What the ester cyclase surface asks of a helical binder

What does the binder cover on its target? The target is an ester cyclase from Gammaproteobacteria, and the chain shown may be one domain of it. The covered surface is mostly oily: F1, V4 and L5 at the start of the target chain, the loop L40 to I43, and L74, P75 and L78 on a helix. Beside these runs a strand region, from V54 to V58 and from Y65 to N72, with many polar groups. The charged residues K30, D56, E67 and R82 lie among them.

Target sequence: FHNVLHPGLSALQVEVLDQVAEDDKVTTRKRITGCHCGALLGIPATGRAVSIDVIDIVRVRDGQYVEHWGINSLPSLLAALRSD

What does the binder bring to that surface? It is a 93-residue minibinder that uses three of its helices. In helix 1, M3, I6, I7 and Y10 meet the target's loop, and E17 hydrogen-bonds to N3. In helix 2, M31 rests on V58, Y65 and H68, N35 bonds to D56 and N72, L36 sits among F1, V4 and L5, and A39 and I43 lean on L74 and P75. In helix 4, V78, S81, D82 and N85 line up along Y65 to H68. Every structure and every outcome described here is a computed prediction; nothing has been measured.

Starting binder sequence: SNMAEIIFGYIQETADEIEKLIEEGKDLEAMIDFNLLSALVKILFALAEDKDKKRYRRKIRKILKRLRKKAEKKGKAVHLSDVKNVLKVVEAQ

A model of the two together, with the target as the first chain:
């Protein structure tokens, strides 16, 4: 995540907002914040503070990750930046 | 500029990073990059012209086949799950 987006997003911080576990699954809700201070996915820097919301669900068995589902708001962020 | 081609470049770079992370056994980092890959696929198809979408689907399926083979070789069930989920995003486009 960081290595691919880093030139376009600076000062990245990650905050875990929520974490719940049931049976063999752990759900984590995170917020990634940063500055759109470089070109990001073809959009010139705006200098704006931006955030990306992330939800991950992992299934763990015998101490190993065996399944993962994830979503994030990067598509919505980029659509908003393009429309301005 | 051709924004769809720019996004496809990020997809290729992300896939290359994922393959390296699977090889190195960095499961959490690979999972995070698979989540990014899914988002990039959605962005690509929101930007791509209809005449190009079949070509992009074909190219991304090839990338996912490569990642599936790496996950199989390394015995990583979680990354087979990740590939399946990105493929679902591709097929919904």
């Amino acid at each position: 995540f960081h290595n691919v987006l880093h030139p376009g997003l600076s000062a990245l911080q990650v905050e875990v907002l929520d974490q719940v576990a049931e049976d063999d699954k752990v759900t984590t809700r995170k917020r990634i914040t940063g500055c759109h201070c470089g070109a990001l996915l073809g959009i010139p820097a705006t200098g704006r503070a931006v955030s990306i919301d992330v939800i991950d669900i992992v299934r763990v068995r015998d101490g190993q990750y065996v399944e993962h589902w994830g979503i994030n708001s990067l598509p919505s962020l980029l659509a908003a930046l393009r429309s301005d | 500029s051709n924004m769809a081609e720019i996004i496809f470049g990020y997809i290729q770079e992300t896939a290359d990073e994922i393959e390296k992370l699977i090889e190195e056994g960095k499961d959490l980092e690979a999972m995070i990059d698979f989540n990014l890959l899914s988002a990039l696929v959605k962005i690509l198809f929101a930007l791509a012209e209809d005449k190009d979408k079949k070509r992009y689907r074909r190219k991304i399926r090839k990338i996912l086949k490569r990642l599936r083979k790496k996950a199989e070789k390394k015995g990583k069930a979680v990354h087979l799950s990740d590939v399946k989920n990105v493929l679902k995003v591709v097929e919904a486009q």

What happens when two alanines of the binder are enlarged together, with A39V in helix 2 and A77K in helix 4? The pair underperforms the parent sequence in silico by a wide margin, so neither replacement is kept. In the parent, A39 lies against target L74 and P75, while A77 only grazes V66. The model finds no reliable placement for the variant, so its contacts cannot explain the result. Valine's extra bulk at 39 may contribute, but the round cannot separate the two changes.

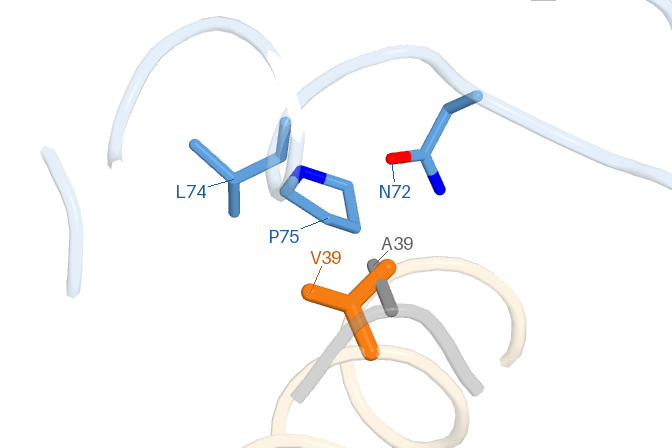
Close-up of A39V, with the old side chain gray, the new one orange and target residues N72, L74 and P75 blue. The close-ups each come from a single predicted structure, whose polar contacts are dashed; a bond that most other predictions lack is treated as absent in the text.

What if both E13D in helix 1 and I32D in helix 2 are introduced? This round outperforms the parent sequence in silico by a plain margin, and both replacements carry forward. I32 sits on target F1; D32 forms a salt bridge with K30, though the like charge of D56 is close by. At 13, the shorter acid still only brushes V4. Elsewhere N35 gives up its contacts with I71 and its side-chain bond to N72. The new charge pairing with K30 is the likeliest reason for the gain, by inference.

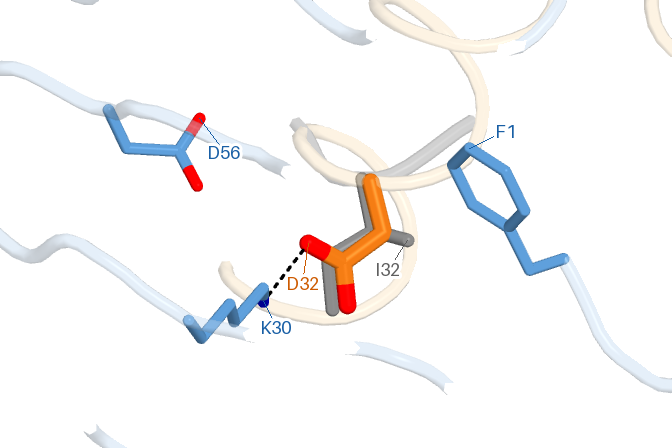
Close-up of I32D with target residues F1, K30 and D56.

Can N35 in helix 2 become an acid, N35D, while A77 in helix 4 becomes one too, A77E? The combination is predicted to be strongly deleterious, and the parent sequence stands. N35 bonds to target D56 and rests on G70; D35 keeps G70 but bonds to H68 instead. E77 touches V66 as lightly as alanine does. Helix 1 also loses contacts with L5, L41 and G42. A plausible reason is that D35 places a negative charge near D56, which is also negative.

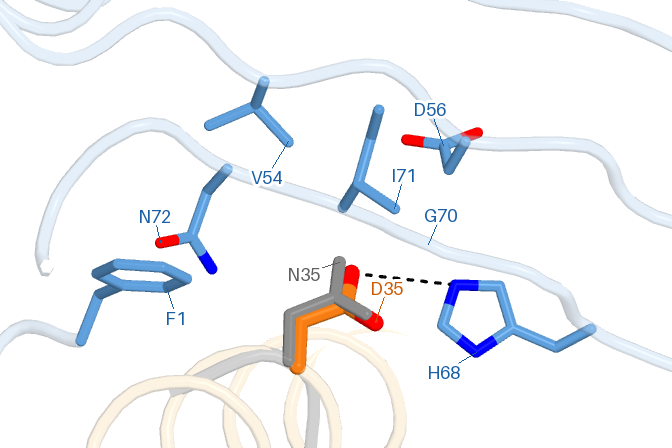
Close-up of N35D with target residues F1, V54, D56, H68, G70, I71 and N72.

Would oily side chains do better in helix 2, with D27I and N35F made at once? They underperform the parent sequence in silico by a large margin and are dropped. I27 still lies on target Y65, as D27 does. F35 gains broad contact with V54, D56, H68, W69 and G70, but the side-chain bond to D56 is gone. More contact does not bring a better prediction here. Perhaps a large oily ring suits this partly polar spot poorly.

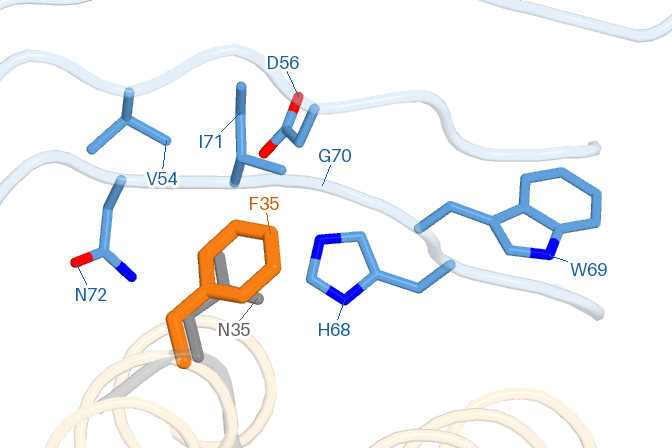
Close-up of N35F with target residues V54, D56, H68, W69, G70, I71 and N72.

How does helix 4 respond to S81T and D82G side by side? The two are predicted to be highly deleterious together, and the parent sequence remains. S81 sits on target E67 and its side chain bonds to the backbone of H68, while D82 bonds to the side chain of H68. The variant has no dependable modelled placement. Glycine has no side chain with which to replace D82's bond, which may be part of the cost; the share due to S81T is unknown.

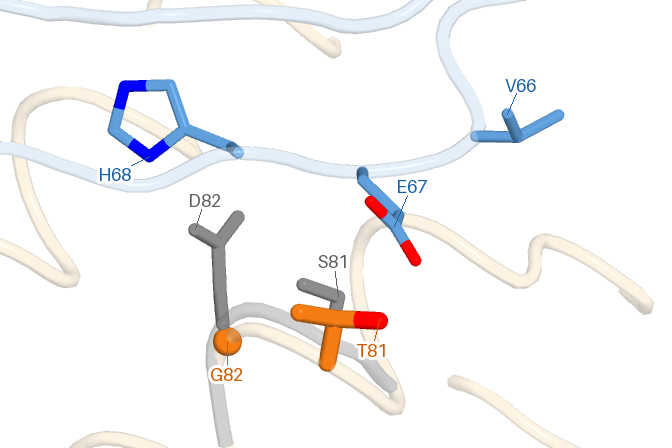
Close-up of S81T and D82G with target residues V66, E67 and H68.

What follows when N35I and L36R change two neighbors in helix 2? Together they underperform the parent sequence in silico by a wide margin, and neither is retained. I35 reaches D56, H68, G70, I71 and N72 but cannot make N35's side-chain bond to D56. L36 fills a pocket of target F1, V4 and L5; R36 keeps only L5 and adds bonds to the L5 backbone and to H6. A charged side chain is probably a poor substitute for an oily one in that setting.

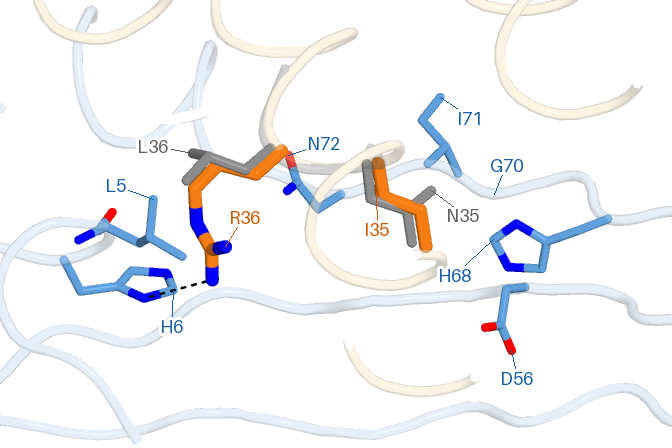
Close-up of N35I and L36R with target residues L5, H6, D56, H68, G70, I71 and N72.

And if D27P and D32R are placed in helix 2? The predicted effect is deleterious, and strongly so; the parent sequence keeps both aspartates. D27 touches target Y65, and D32 holds the salt bridge with K30. The model does not settle on a trustworthy position for the variant. Arginine would bring a positive charge toward the positive K30, so repulsion is a reasonable inference, but the proline could equally be responsible.

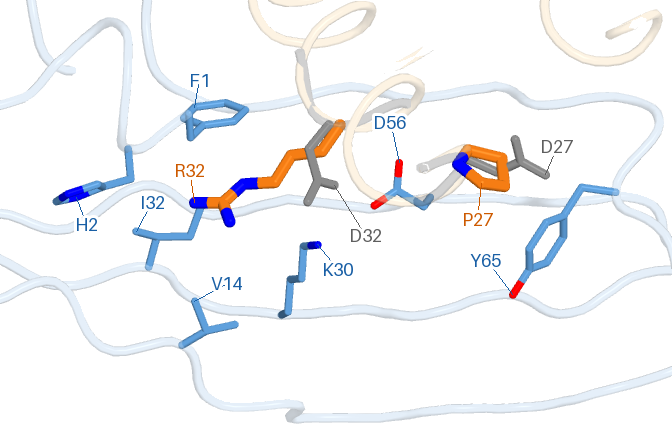
D32R and D27P laid onto the earlier design's pose, with target residues F1, H2, V14, K30, I32, D56 and Y65.

Do E17D in helix 1 and N35H in helix 2 make a workable pair? In silico they fall far short of the parent sequence, which is left unchanged. D17 keeps the bond to target N3 but loses the fuller contact that E17 has with N3 and V4. H35 gains bonds and contacts across G70, I71 and N72, while losing the bond to D56. The gains at 35 do not account for the poor result, and the shorter reach of D17 is only a possible factor.

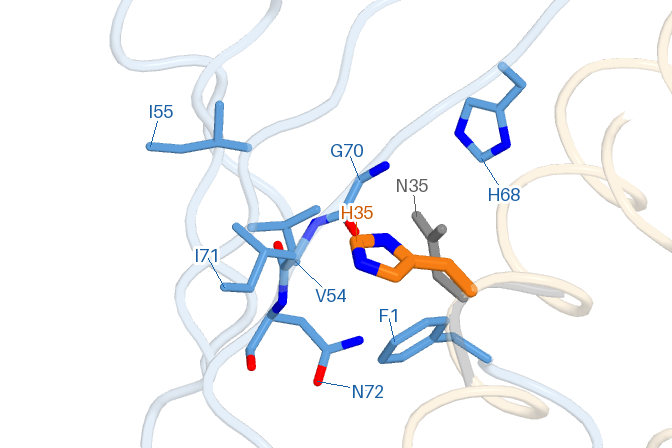
Close-up of N35H with target residues F1, V54, I55, H68, G70, I71 and N72.

Is there room for I43Q in helix 2 together with N85D in helix 4? This round is predicted to be heavily deleterious, and the parent sequence holds. I43 nestles against target L74, P75 and L78, and N85 bonds through its side chain to the backbone of H68. No reliable placement emerges for either new residue. Glutamine is polar where the target is oily, a likely mismatch, although N85D may also contribute.

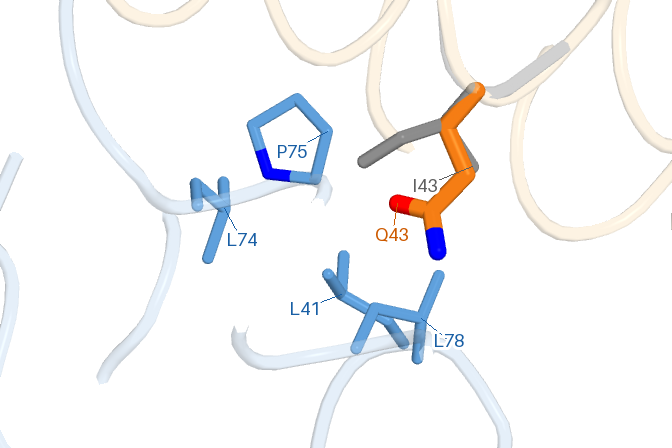
I43Q laid onto the earlier design's pose, with target residues L41, L74, P75 and L78.

What do A15G in helix 1 and L47E in helix 2 do together? They outperform the parent sequence in silico by a plain margin, and both enter the new parent. Position 15 has no steady contact with the target before or after. L47 only skims R82, whereas E47 forms a salt bridge with it, and this pairing of opposite charges is the likelier source of the gain. N35 also shifts: it regains I71 and its side-chain bond to N72 but gives up the bond to D56.

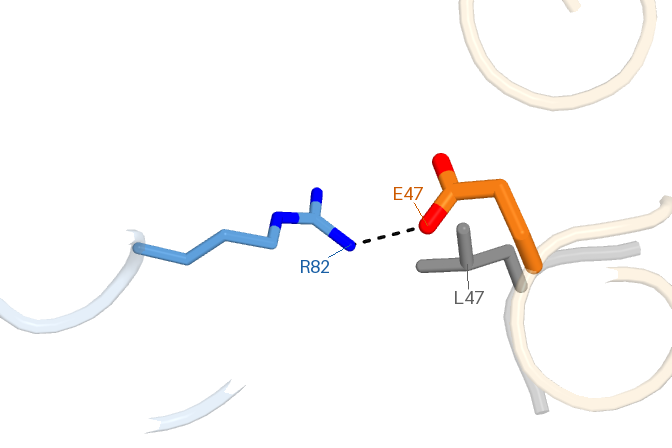
Close-up of L47E with target residue R82.

Can the binder take two positive charges, E17K in helix 1 and A39R in helix 2? The pair underperforms the parent sequence in silico by a large margin and is set aside. E17 bonds to target N3 and lies on V4, while A39 rests on P75. Neither new side chain has a modelled position that can be trusted. Arginine is far larger than alanine, so crowding at 39 is a fair inference, but the effect of E17K cannot be separated.

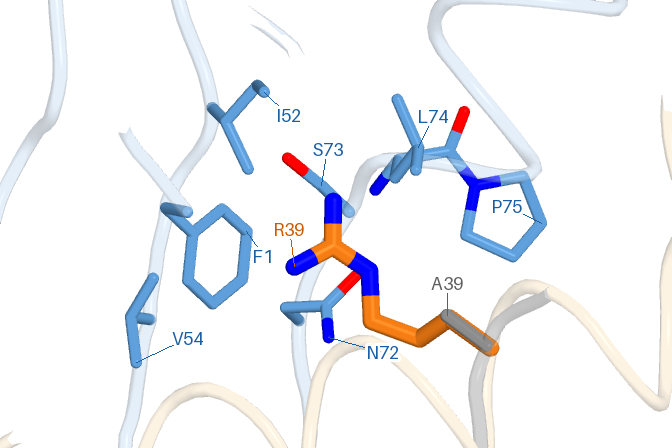
A39R laid onto the earlier design's pose, with target residues F1, I52, V54, N72, S73, L74 and P75.

Does extra oily surface help, with T14L in helix 1 and D27F in helix 2? It is predicted to be deleterious, by a plain rather than a large margin, and the parent sequence stays. L14 settles on target V4, which T14 barely meets, and F27 still lies on Y65. L36, however, loses its contact with V4. The contacts are mixed and do not clearly explain the drop.

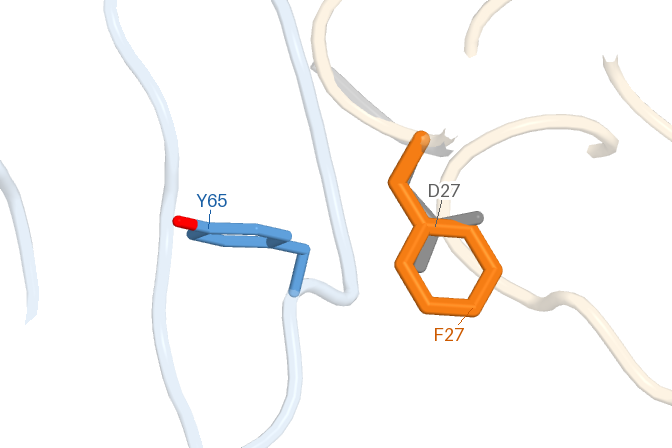
Close-up of D27F with target residue Y65.

What if N35Y and L36S replace the neighbors in helix 2? They underperform the parent sequence in silico by a wide margin, and the original pair remains. Y35 touches F1, V54, D56, H68 and G70 and bonds to D56 and H68, but it loses N35's bonds to I71 and N72. S36 bonds to N3 and to the F1 backbone, yet no longer reaches L5. Serine's small, polar side chain probably covers this oily patch less well than leucine.

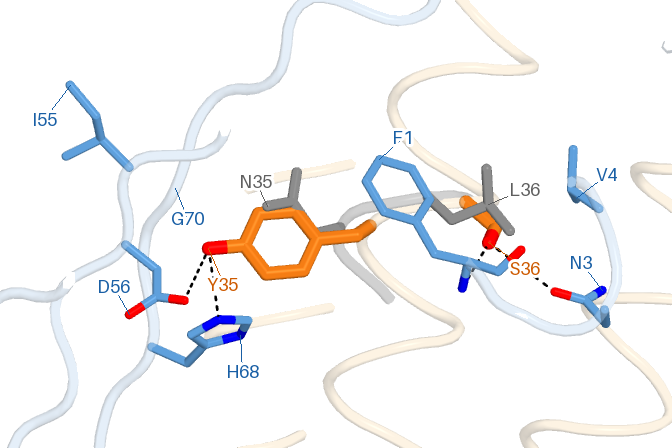
Close-up of N35Y and L36S with target residues F1, N3, V4, I55, D56, H68 and G70.

Are plain oily side chains acceptable at both Y10 and N35, as Y10I in helix 1 and N35L in helix 2? The model predicts a deleterious effect of plain size, so the parent sequence is unchanged. I10 still meets target L41 but loses L5 and the bond to the L41 backbone. L35 holds H68 and G70 and keeps its own backbone bond to N72, but the side-chain bonds to I71 and N72 vanish. Neither leucine nor isoleucine can form side-chain hydrogen bonds, which may explain the loss.

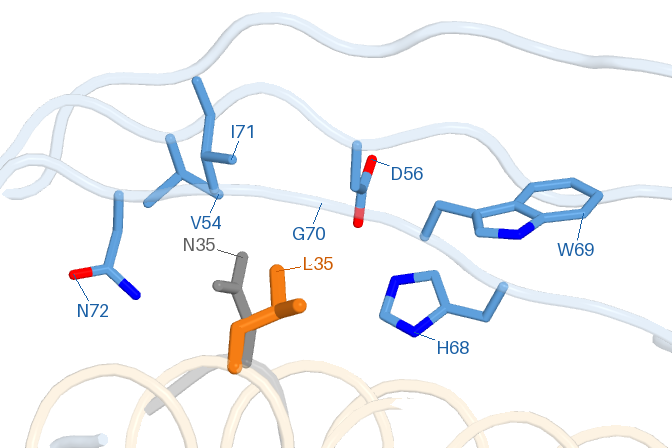
Close-up of N35L with target residues V54, D56, H68, W69, G70, I71 and N72.

What does L28I in helix 2 do alongside A77W in helix 4? The pair is predicted to be neutral, so the parent sequence is kept. I28 lies on target Y65 just as L28 does. W77 gains firm contact with V66, where A77 only grazes it. At L41, I7 gains a contact while L40 loses one. The added contact with V66 brings no visible benefit.

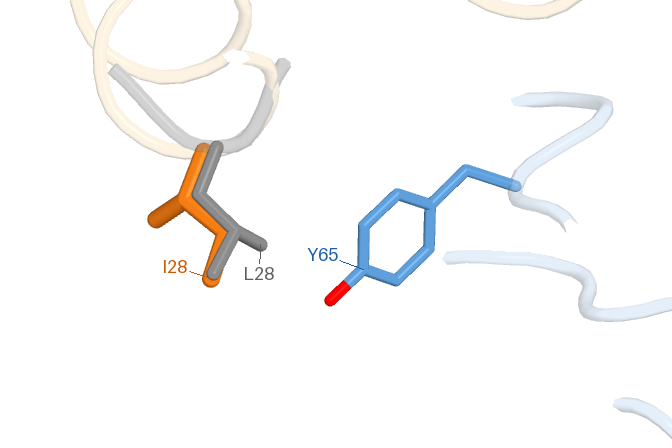
Close-up of L28I with target residue Y65.

Finally, how do A39S in helix 2 and K84R in helix 4 fare? They perform about the same as the parent sequence in silico, and neither is adopted. S39 stays on target P75 and adds a bond to N72, while position 84 has no steady target contact with either residue. Serine is only slightly larger than alanine, which may be why it is tolerated.

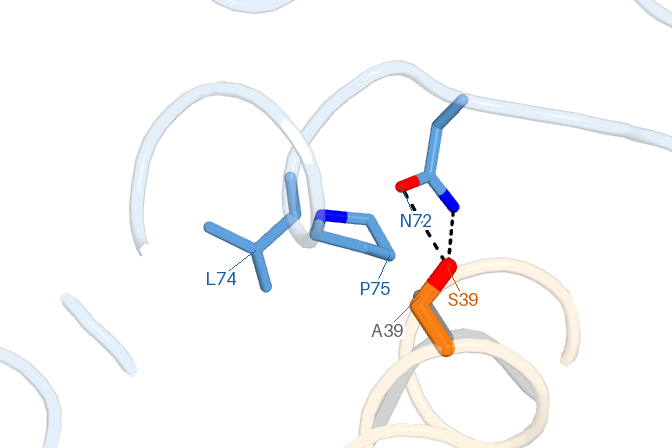
Close-up of A39S with target residues N72, L74 and P75.

Which design is the best overall? It is the parent sequence that stands after these rounds, carrying E13D, A15G, I32D and L47E. It outperforms the starting binder in silico by a large margin, with a confidently modelled interface.

Final binder sequence: SNMAEIIFGYIQDTGDEIEKLIEEGKDLEAMDDFNLLSALVKILFAEAEDKDKKRYRRKIRKILKRLRKKAEKKGKAVHLSDVKNVLKVVEAQ

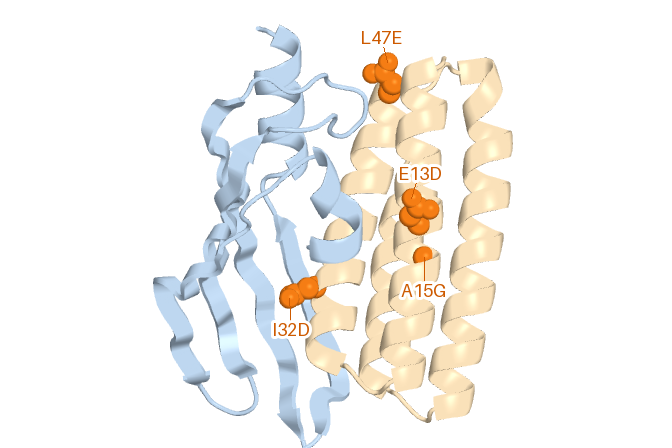
The whole final complex, with the target pale blue, the binder pale orange and the side chains that differ from the start as orange spheres.

What, then, does this target want from a binder? The predictions favor acids facing its two basic residues: D32 toward K30 and E47 toward R82. Each arrived with a partner change, so the credit is probable, not proven.

At 35 they favor asparagine, whose small, polar side chain bonds around I71 and N72. Aspartate, histidine and four larger oily or aromatic residues all do worse, though always beside another change. Several make more contacts than asparagine, so contact alone is a poor guide here.

Against the oily patches, the predictions favor L36 on F1, V4 and L5, and I43 on L74, P75 and L78; the polar or charged replacements tried there all sit in losing pairs. Position 39 appears to want a small residue: alanine and serine are similar, while valine and arginine appear only in poor rounds. Y10, E17 and D27 are also best left alone on this evidence, as are S81, D82 and N85 along E67 and H68, although no round tests any of them singly. Position 77 seems more open, since tryptophan there is part of a neutral pair.

What should be avoided? The predictions advise against positive charge near K30, polar groups against the oily patches, and bulk at 35 or 39 added merely to gain contact.